# Side-chain substitutions in a minibinder against the psi subunit of DNA polymerase III

The target was the psi subunit of DNA polymerase III from Pseudomonadota.

Target sequence: MNEQQTIEALAWRILLCHKHPVSARLRFLIPSEAGVVLPQALPKLAVIAEQEQEAPVQCHPATALRCLQEALDIDWPLEPVGEFQLNMEVPGQILPVYLVALSGHELREPPPGTRWIDLPQSIGMPWLDRELLRRVYEVLIGFG

Starting binder sequence: SNPVLVAILKEIREELFALKRKVMGLIWAVQEAYDNGEITKEQKDEALGILDDMHEAVNDALEEVQEQIDANQ

Structure prediction before any mutation:
């Protein structure tokens, strides 16, 4: 897969999850090789922005989702999760990270270059990757 | 249908969700303790193994409890 060659050009990233409707078990579709966001890794030196801000007037989450589905060649019942608001600070820009959720009871076959993990499988990943997934957990499961 | 049993099963379900949240918090605390140099890799791996088993068991129990709720409504 050569989609990584456009990483620095993308103005957004997506966290794609599935929350099991009975157990609330969270699983994430992630790149096989590195990181937890799609369609491509975060730029080097990315950090989580300390202030929550409304996204700039930029690519809408629904547009980003459509682009992601085209890039992965999938047509899944995915919905943006508006309660999740997270920005990355990278040199020279703010990079929004959107959360999308797959509906239904079953996972779908991961497209080439991706895999499903559940949350404990993030152990051993870099701190930033673990923190991103922890924040999804807090929004979707949380302290209730 | 057995509404007394269903009520008990729903209470069990709530306790299982609370346990799952605690297990996840402990998983993160163990990883953070390792990142801060407070425990060894062996200690981390041992604790995470136990916690991962608990996480799996709680997820399985939640599915079983829901099946019993559905069967007794």
């Amino acid at each position: 897969m050569n989609e990584q060659q456009t990483i620095e050009a993308l103005a957004w990233r997506i966290l794609l999850c599935h929350k099991h409707p009975v157990s609330a078990r969270l699983r994430f579709l992630i790149p096989s090789e590195a990181g937890v966001v799609l369609p491509q890794a975060l730029p080097k030196l990315a950090v989580i922005a300390e202030q929550e801000q409304e996204a700039p007037v930029q690519c809408h989450p629904a547009t980003a989702l459509r682009c992601l589905q085209e890039a992965l060649d999938i047509d899944w019942p995915l919905e943006p999760v508006g309660e999740f608001q997270l920005n990355m600070e990278v040199p020279g820009q703010i990079l929004p990270v959107y959360l999308v959720a797959l509906s239904g009871h079953e996972l779908r076959e991961p497209p080439p270059g991706t895999r499903w993990i559940d949350l404990p499988q993030s152990i051993g990943m870099p701190w930033l990757d673990r923190e991103l997934l922890r924040r999804v957990y807090e929004v979707l499961i949380g302290f209730g | 249908s057995n509404p007394v049993l269903v009520a008990i099963l729903k209470e069990i379900r709530e306790e299982l969700f609370a346990l799952k949240r605690k297990v996840m918090g402990l998983i993160w605390a163990v990883q953070e303790a390792y990142d801060n140099g407070e425990i060894t890799k062996e200690q981390k791996d041992e604790a995470l193994g136990i916690l991962d088993d608990m996480h799996e068991a709680v997820n399985d129990a939640l599915e079983e409890v829901q099946e019993q709720i559905d069967a007794n409504q």

All structures and changes in binding described here were computed predictions, and none was measured at the bench.

## 1. Leucine 62 to methionine

Changing leucine 62 to methionine, in the binder's second helix, was predicted to be harmful. Leu62 had rested against Ser23 in a target loop, but the variant could not be placed on the target with confidence, so its contacts were unknown. Leucine's compact, branched shape may have suited this spot better than a longer, more flexible chain. The starting design remained the parent sequence.

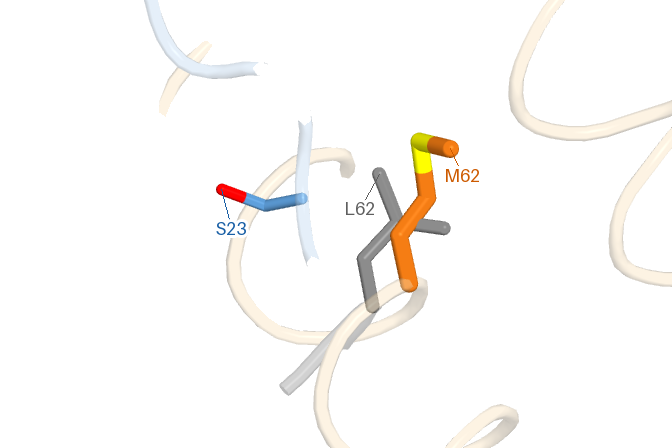
Leucine 62 to methionine beside target Ser23, with the old side chain in gray, the new one in orange and the target in blue. Here and below, any dashes link polar atoms that lie close in one sampled model; a bond that most other predictions lack is treated as absent in the text.

## 2. Glutamine 31 to glutamate

Predicted binding was weaker with glutamine 31 changed to glutamate in the first helix. Gln31 had lain against the target's Ile123 and Arg130, and no reliable arrangement of the complex emerged for the variant. Although a carboxylate can pair with arginine, binder Asp35 already formed a salt bridge with Arg130. A second negative charge, partly shielded from water by Ile123, may have cost more than it returned. The substitution was dropped.

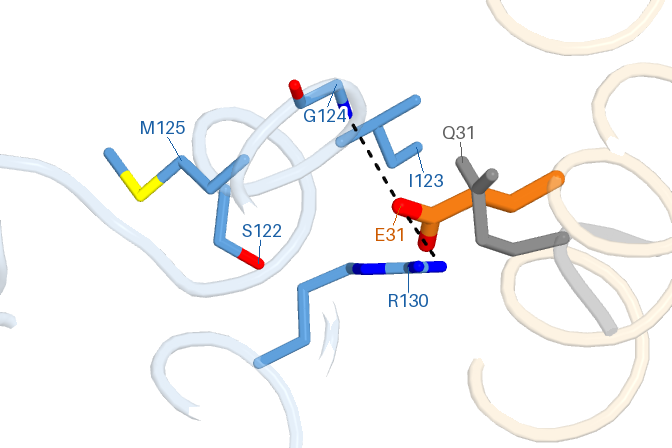
Glutamine 31 to glutamate, with target residues including Ile123, Gly124 and Arg130.

## 3. Isoleucine 27 to methionine

The substitution of isoleucine 27 to methionine, also in the first helix, gave a far better predicted binder. Both side chains touched the target's Pro120 and Ile123, a nonpolar patch on a helix. The new contact came from the neighboring binder residue, Trp28, which now reached Ile123 as well. Unbranched methionine may have molded to the patch more readily than isoleucine, letting the tryptophan settle alongside it. This variant became the parent sequence.

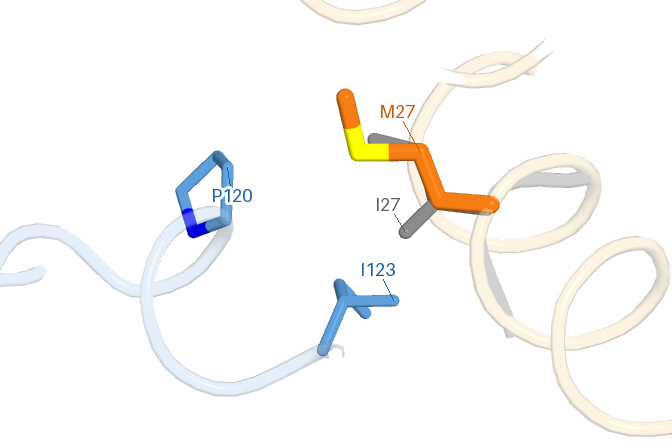
Isoleucine 27 to methionine, shown with target Pro120 and Ile123.

## 4. Aspartate 52 to phenylalanine

Predicted binding grew stronger when aspartate 52 was changed to phenylalanine in the second helix. The short, charged Asp52 had only grazed target Pro120, whereas Phe52 packed against it. Aromatic faces associate favorably with proline rings, so the gain probably came from covering more of this nonpolar surface. Phe52 joined Met27 in the parent sequence.

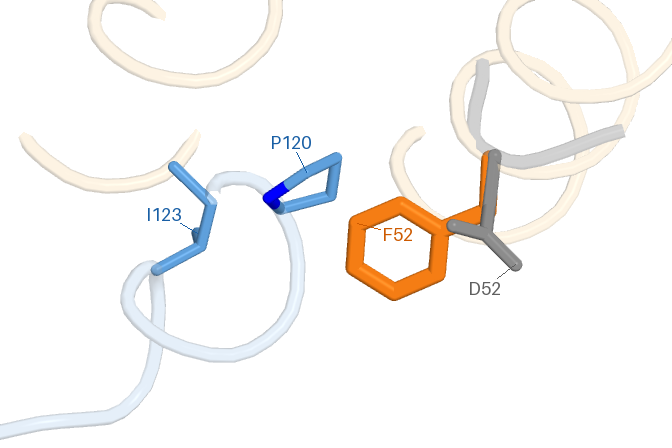
Aspartate 52 to phenylalanine, with Pro120 and Ile123 of the target.

## 5. Glutamate 46 to lysine

Changing glutamate 46 to lysine was predicted to be harmless, with no clear gain. At this position in the second helix, neither residue made lasting contact with the target, which probably explained why even a charge reversal mattered so little. The parent sequence kept Glu46.

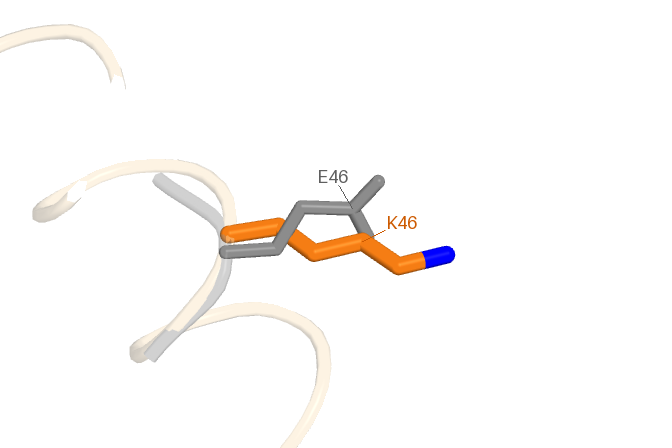
Glutamate 46 to lysine, with no target residue near enough to be drawn.

## 6. Tryptophan 28 to alanine

The variant carrying tryptophan 28 to alanine was a much poorer predicted binder. From the first helix, Trp28 had spread across the target's Leu119, Ile123, Arg134, Tyr137 and Phe143. With only a methyl group in its place, the binder had no dependable modelled position on the target. The large indole ring thus appeared to serve as an anchor, and it was retained.

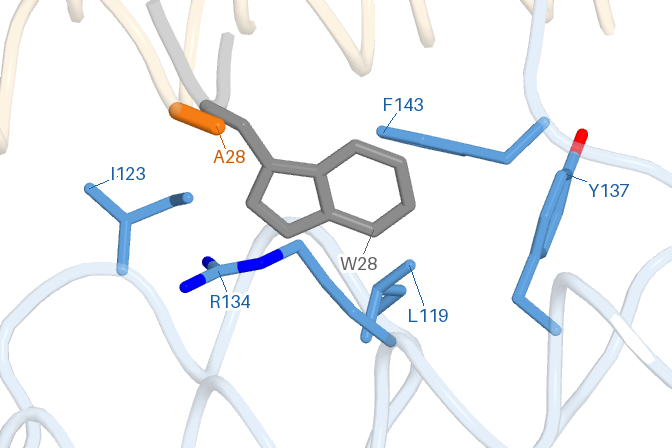
Tryptophan 28 to alanine among target Leu119, Ile123, Arg134, Tyr137 and Phe143.

## 7. Valine 4 to glutamate

Predicted binding was essentially unchanged by valine 4 to glutamate. This position, near the start of the first helix, had no consistent target partner before or after, so the new charge presumably faced water. The substitution was not carried forward.

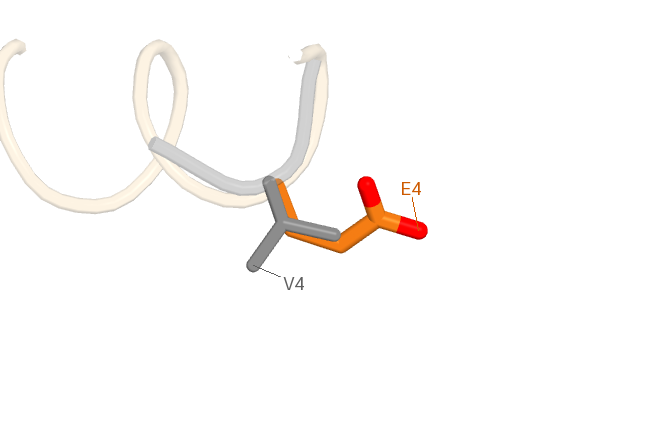
Valine 4 to glutamate, too far from the target for any of its residues to appear.

## 8. Tryptophan 28 to tyrosine

The change of tryptophan 28 to tyrosine was predicted to be harmless. Tyr28 kept the contacts with target Ile123 and Arg134 and added Arg130, while giving up Leu119, Tyr137 and Phe143. Aromatic rings can lie against both aliphatic side chains and the flat ends of arginines, so the new arrangement may have compensated for the lost packing. Set beside the alanine variant, this suggested a need for a large ring that either residue could meet. Trp28 stayed in the parent sequence.

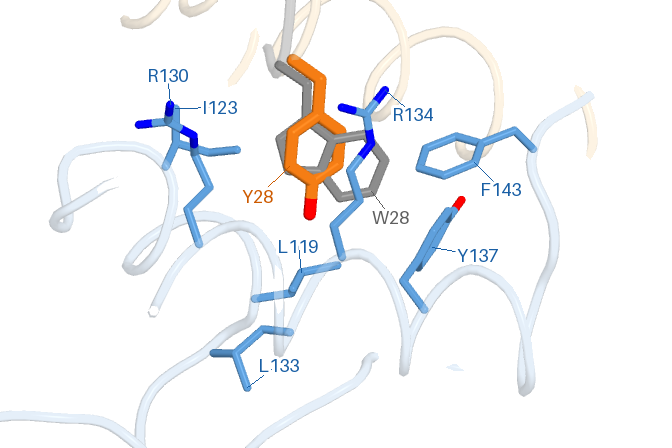
Tryptophan 28 to tyrosine, with target residues including Leu119, Ile123, Arg130, Arg134, Tyr137 and Phe143.

## 9. Histidine 55 to glutamate

A poorer predicted binder resulted from histidine 55 to glutamate in the second helix. Glu55 still touched target Pro120, as His55 had, but the hydrogen bond from binder Lys20 to the backbone of target Ser23 disappeared. Binder Met24 gained contact with Ile123, and binder Glu56 no longer lay close to the like charge of target Asp118. These shifts suggested that the binder had moved, perhaps because a carboxylate suited the proline and the nearby Asp118 less well than a ring did. His55 was kept.

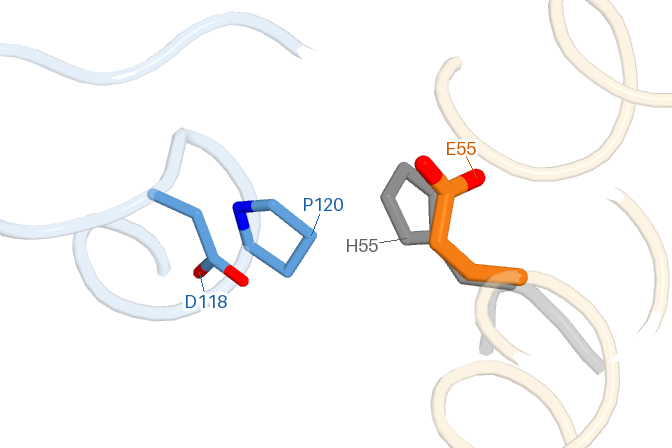
Histidine 55 to glutamate near target Asp118 and Pro120.

## 10. Phenylalanine 52 to tyrosine

With phenylalanine 52 changed to tyrosine, predicted binding stayed about level. Both rings lay against target Pro120, and the added hydroxyl found no hydrogen-bonding partner on the target. The shared aromatic ring seemed to be what counted, and the parent sequence retained Phe52.

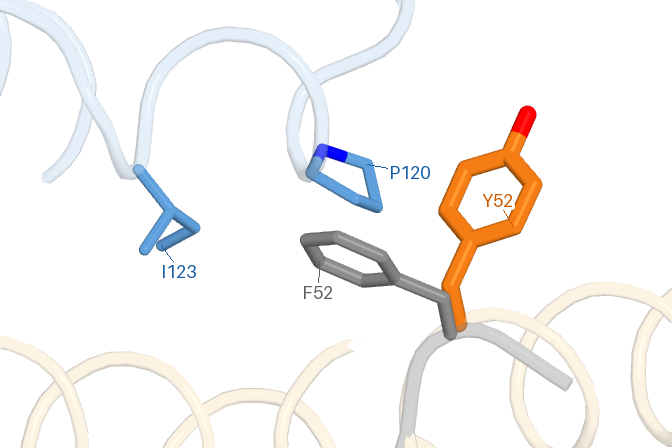
Phenylalanine 52 to tyrosine, shown with target Pro120 and Ile123.

## 11. Phenylalanine 17 to asparagine

Changing phenylalanine 17 to asparagine in the first helix was predicted to be very harmful. Phe17 had pressed against target Ser23, whereas the small, polar Asn17 made no persistent contact with the target. Binder Leu62 also lost its hold on Ser23. The two nonpolar side chains, one from each helix, apparently formed a joint seat for the target loop that depended on the phenyl ring. The variant was set aside.

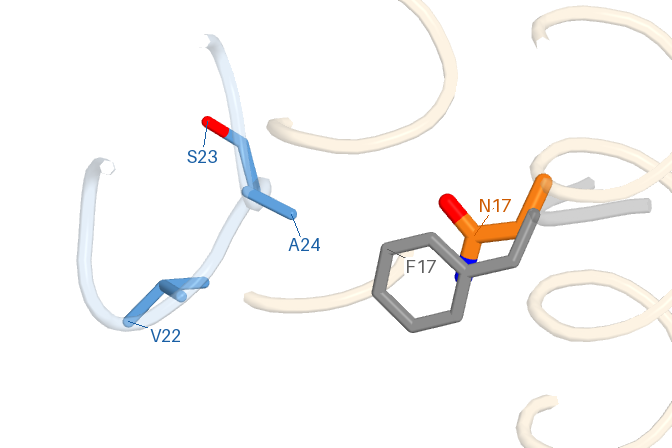
Phenylalanine 17 to asparagine beside target Val22, Ser23 and Ala24.

## 12. Histidine 55 to tyrosine

The variant with histidine 55 to tyrosine was neither a better nor a poorer predicted binder. Tyr55 preserved the contact with target Pro120, and it also packed against Asp118 and hydrogen-bonded to it. The added bond brought no evident benefit, possibly because it merely replaced bonds to water. Together with the glutamate variant, this pointed to a preference for a ring here. The parent sequence was unchanged.

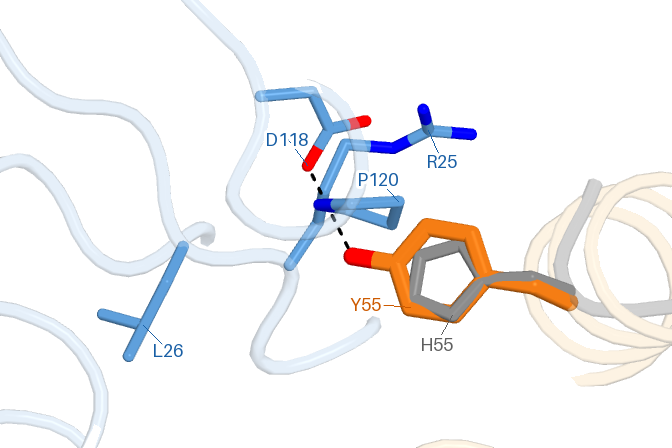
Histidine 55 to tyrosine, with target Arg25, Leu26, Asp118 and Pro120.

## 13. Glutamine 31 to aspartate

The substitution of glutamine 31 to aspartate weakened predicted binding. Asp31 still touched target Ile123 and formed a salt bridge with Arg130, against which Gln31 had simply packed. However, binder Trp28 lost the contact with Ile123 that it had acquired when Met27 was introduced. Since both acidic replacements had fared worse than glutamine, a neutral side chain seemed to suit this edge of the nonpolar patch, even with an arginine within reach. Gln31 remained.

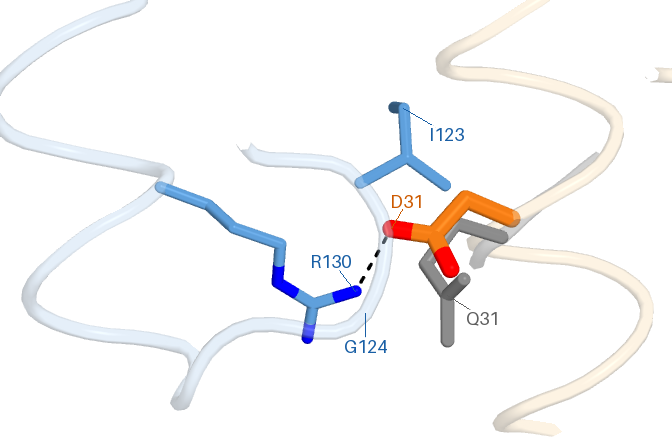
Glutamine 31 to aspartate near Ile123, Gly124 and Arg130 of the target.

## 14. Leucine 62 to arginine

Predicted binding became much weaker with leucine 62 changed to arginine. Arg62 made a hydrogen bond to the backbone of target Ser23 in place of leucine's packing, and binder Met24 picked up Ile123, but binder Phe17 lost contact with Ser23. The long, charged side chain probably disturbed the seat shared with Phe17. As with methionine, a longer chain had failed to stand in for leucine, and Leu62 was retained.

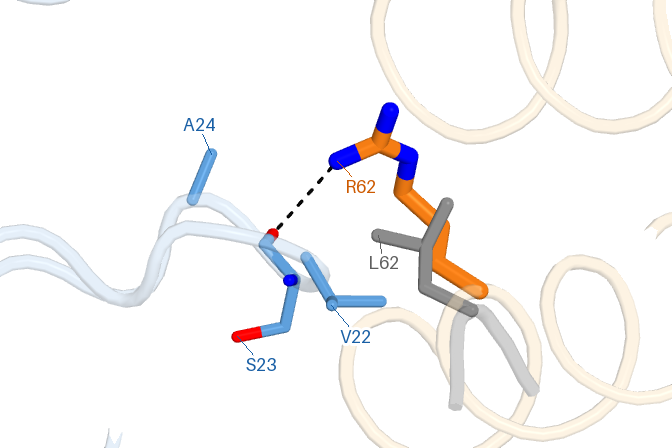
Leucine 62 to arginine, shown with target Val22, Ser23 and Ala24.

## 15. Tryptophan 28 to glutamine

The change of tryptophan 28 to glutamine was predicted to be strongly harmful. The indole had covered the target surface formed by Leu119, Ile123, Arg134, Tyr137 and Phe143, and without it the binder's placement was again uncertain. Glutamine offered more length than alanine but no broad aromatic face, the feature that tryptophan and tyrosine shared and that this site appeared to require. The substitution was discarded.

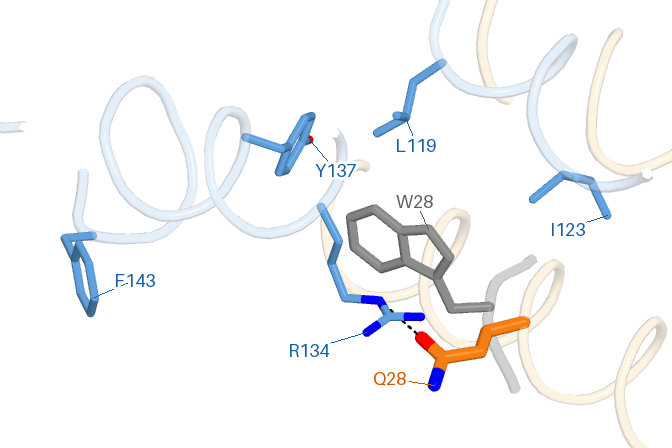
Tryptophan 28 to glutamine among target Leu119, Ile123, Arg134, Tyr137 and Phe143.

## 16. Asparagine 59 to tyrosine

Changing asparagine 59 to tyrosine in the second helix produced a poorer predicted binder. Asn59 had lain against Arg25 on a target strand, and Tyr59 touched both Arg25 and Ser23. Elsewhere, binder Met24 gained contact with target Ile123, but Trp28 lost it, and Lys20 lost its hydrogen bond to the Ser23 backbone. The bulky ring may have nudged the binder out of its earlier fit. Asn59 was left in place.

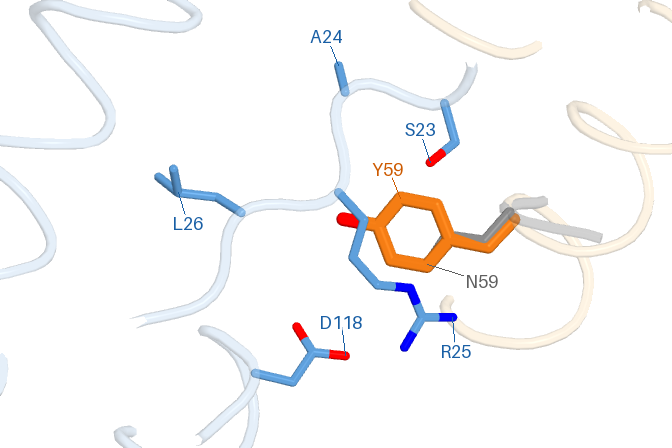
Asparagine 59 to tyrosine, with target Ser23, Ala24, Arg25, Leu26 and Asp118.

## 17. Phenylalanine 17 to leucine

Predicted binding was far weaker after phenylalanine 17 was changed to leucine. Whereas Phe17 had packed against target Ser23, Leu17 only brushed Ser23 and Ala24. Because leucine, like asparagine, fell well short, nonpolar character alone was evidently insufficient, and the reach and flat shape of the ring were probably needed. The parent sequence kept Phe17.

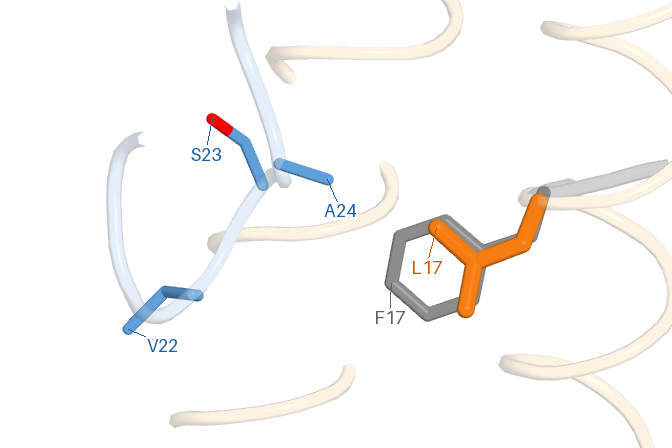
Phenylalanine 17 to leucine beside Val22, Ser23 and Ala24 of the target.

## The final design and the preferences of the target

The best design carried two substitutions, isoleucine 27 to methionine and aspartate 52 to phenylalanine. It was a far better predicted binder than the starting design, and its interface was modelled with confidence.

Final binder sequence: SNPVLVAILKEIREELFALKRKVMGLMWAVQEAYDNGEITKEQKDEALGILFDMHEAVNDALEEVQEQIDANQ

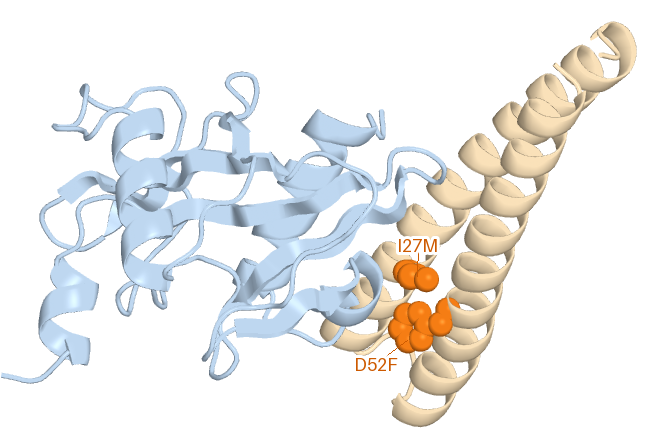
The final complex, with the target in pale blue, the binder in pale orange and the side chains that differ from the start as orange spheres.

The predictions favored close, largely nonpolar packing on the target's helical surface around Pro120 and Ile123. Methionine was preferred to isoleucine at binder position 27, and position 28 needed a large aromatic side chain, either tryptophan or tyrosine. Rings also suited the binder positions facing Pro120: phenylalanine or tyrosine at 52, and histidine or tyrosine at 55. Neutral glutamine was favored at 31.

At the target's Ser23 loop, the predictions favored binder Phe17 and Leu62 together, with no tested replacement tolerated, and the modest Asn59 beside Arg25. The final model also held the hydrogen bond from binder Lys20 to the Ser23 backbone, and salt bridges from binder Asp35 to Arg130 and Glu56 to Arg25, although those positions were never varied. The substitutions at binder positions 4 and 46, away from the interface, made little difference.

The features to avoid, according to the predictions, were acidic residues at binder positions 31, 52 and 55, loss of the ring at 17 or 28, longer chains at 62 and a bulky ring at 59. A new hydrogen bond or salt bridge did not improve predicted binding in any variant that formed one, whereas both gains came with added nonpolar packing around the target's Pro120 and Ile123.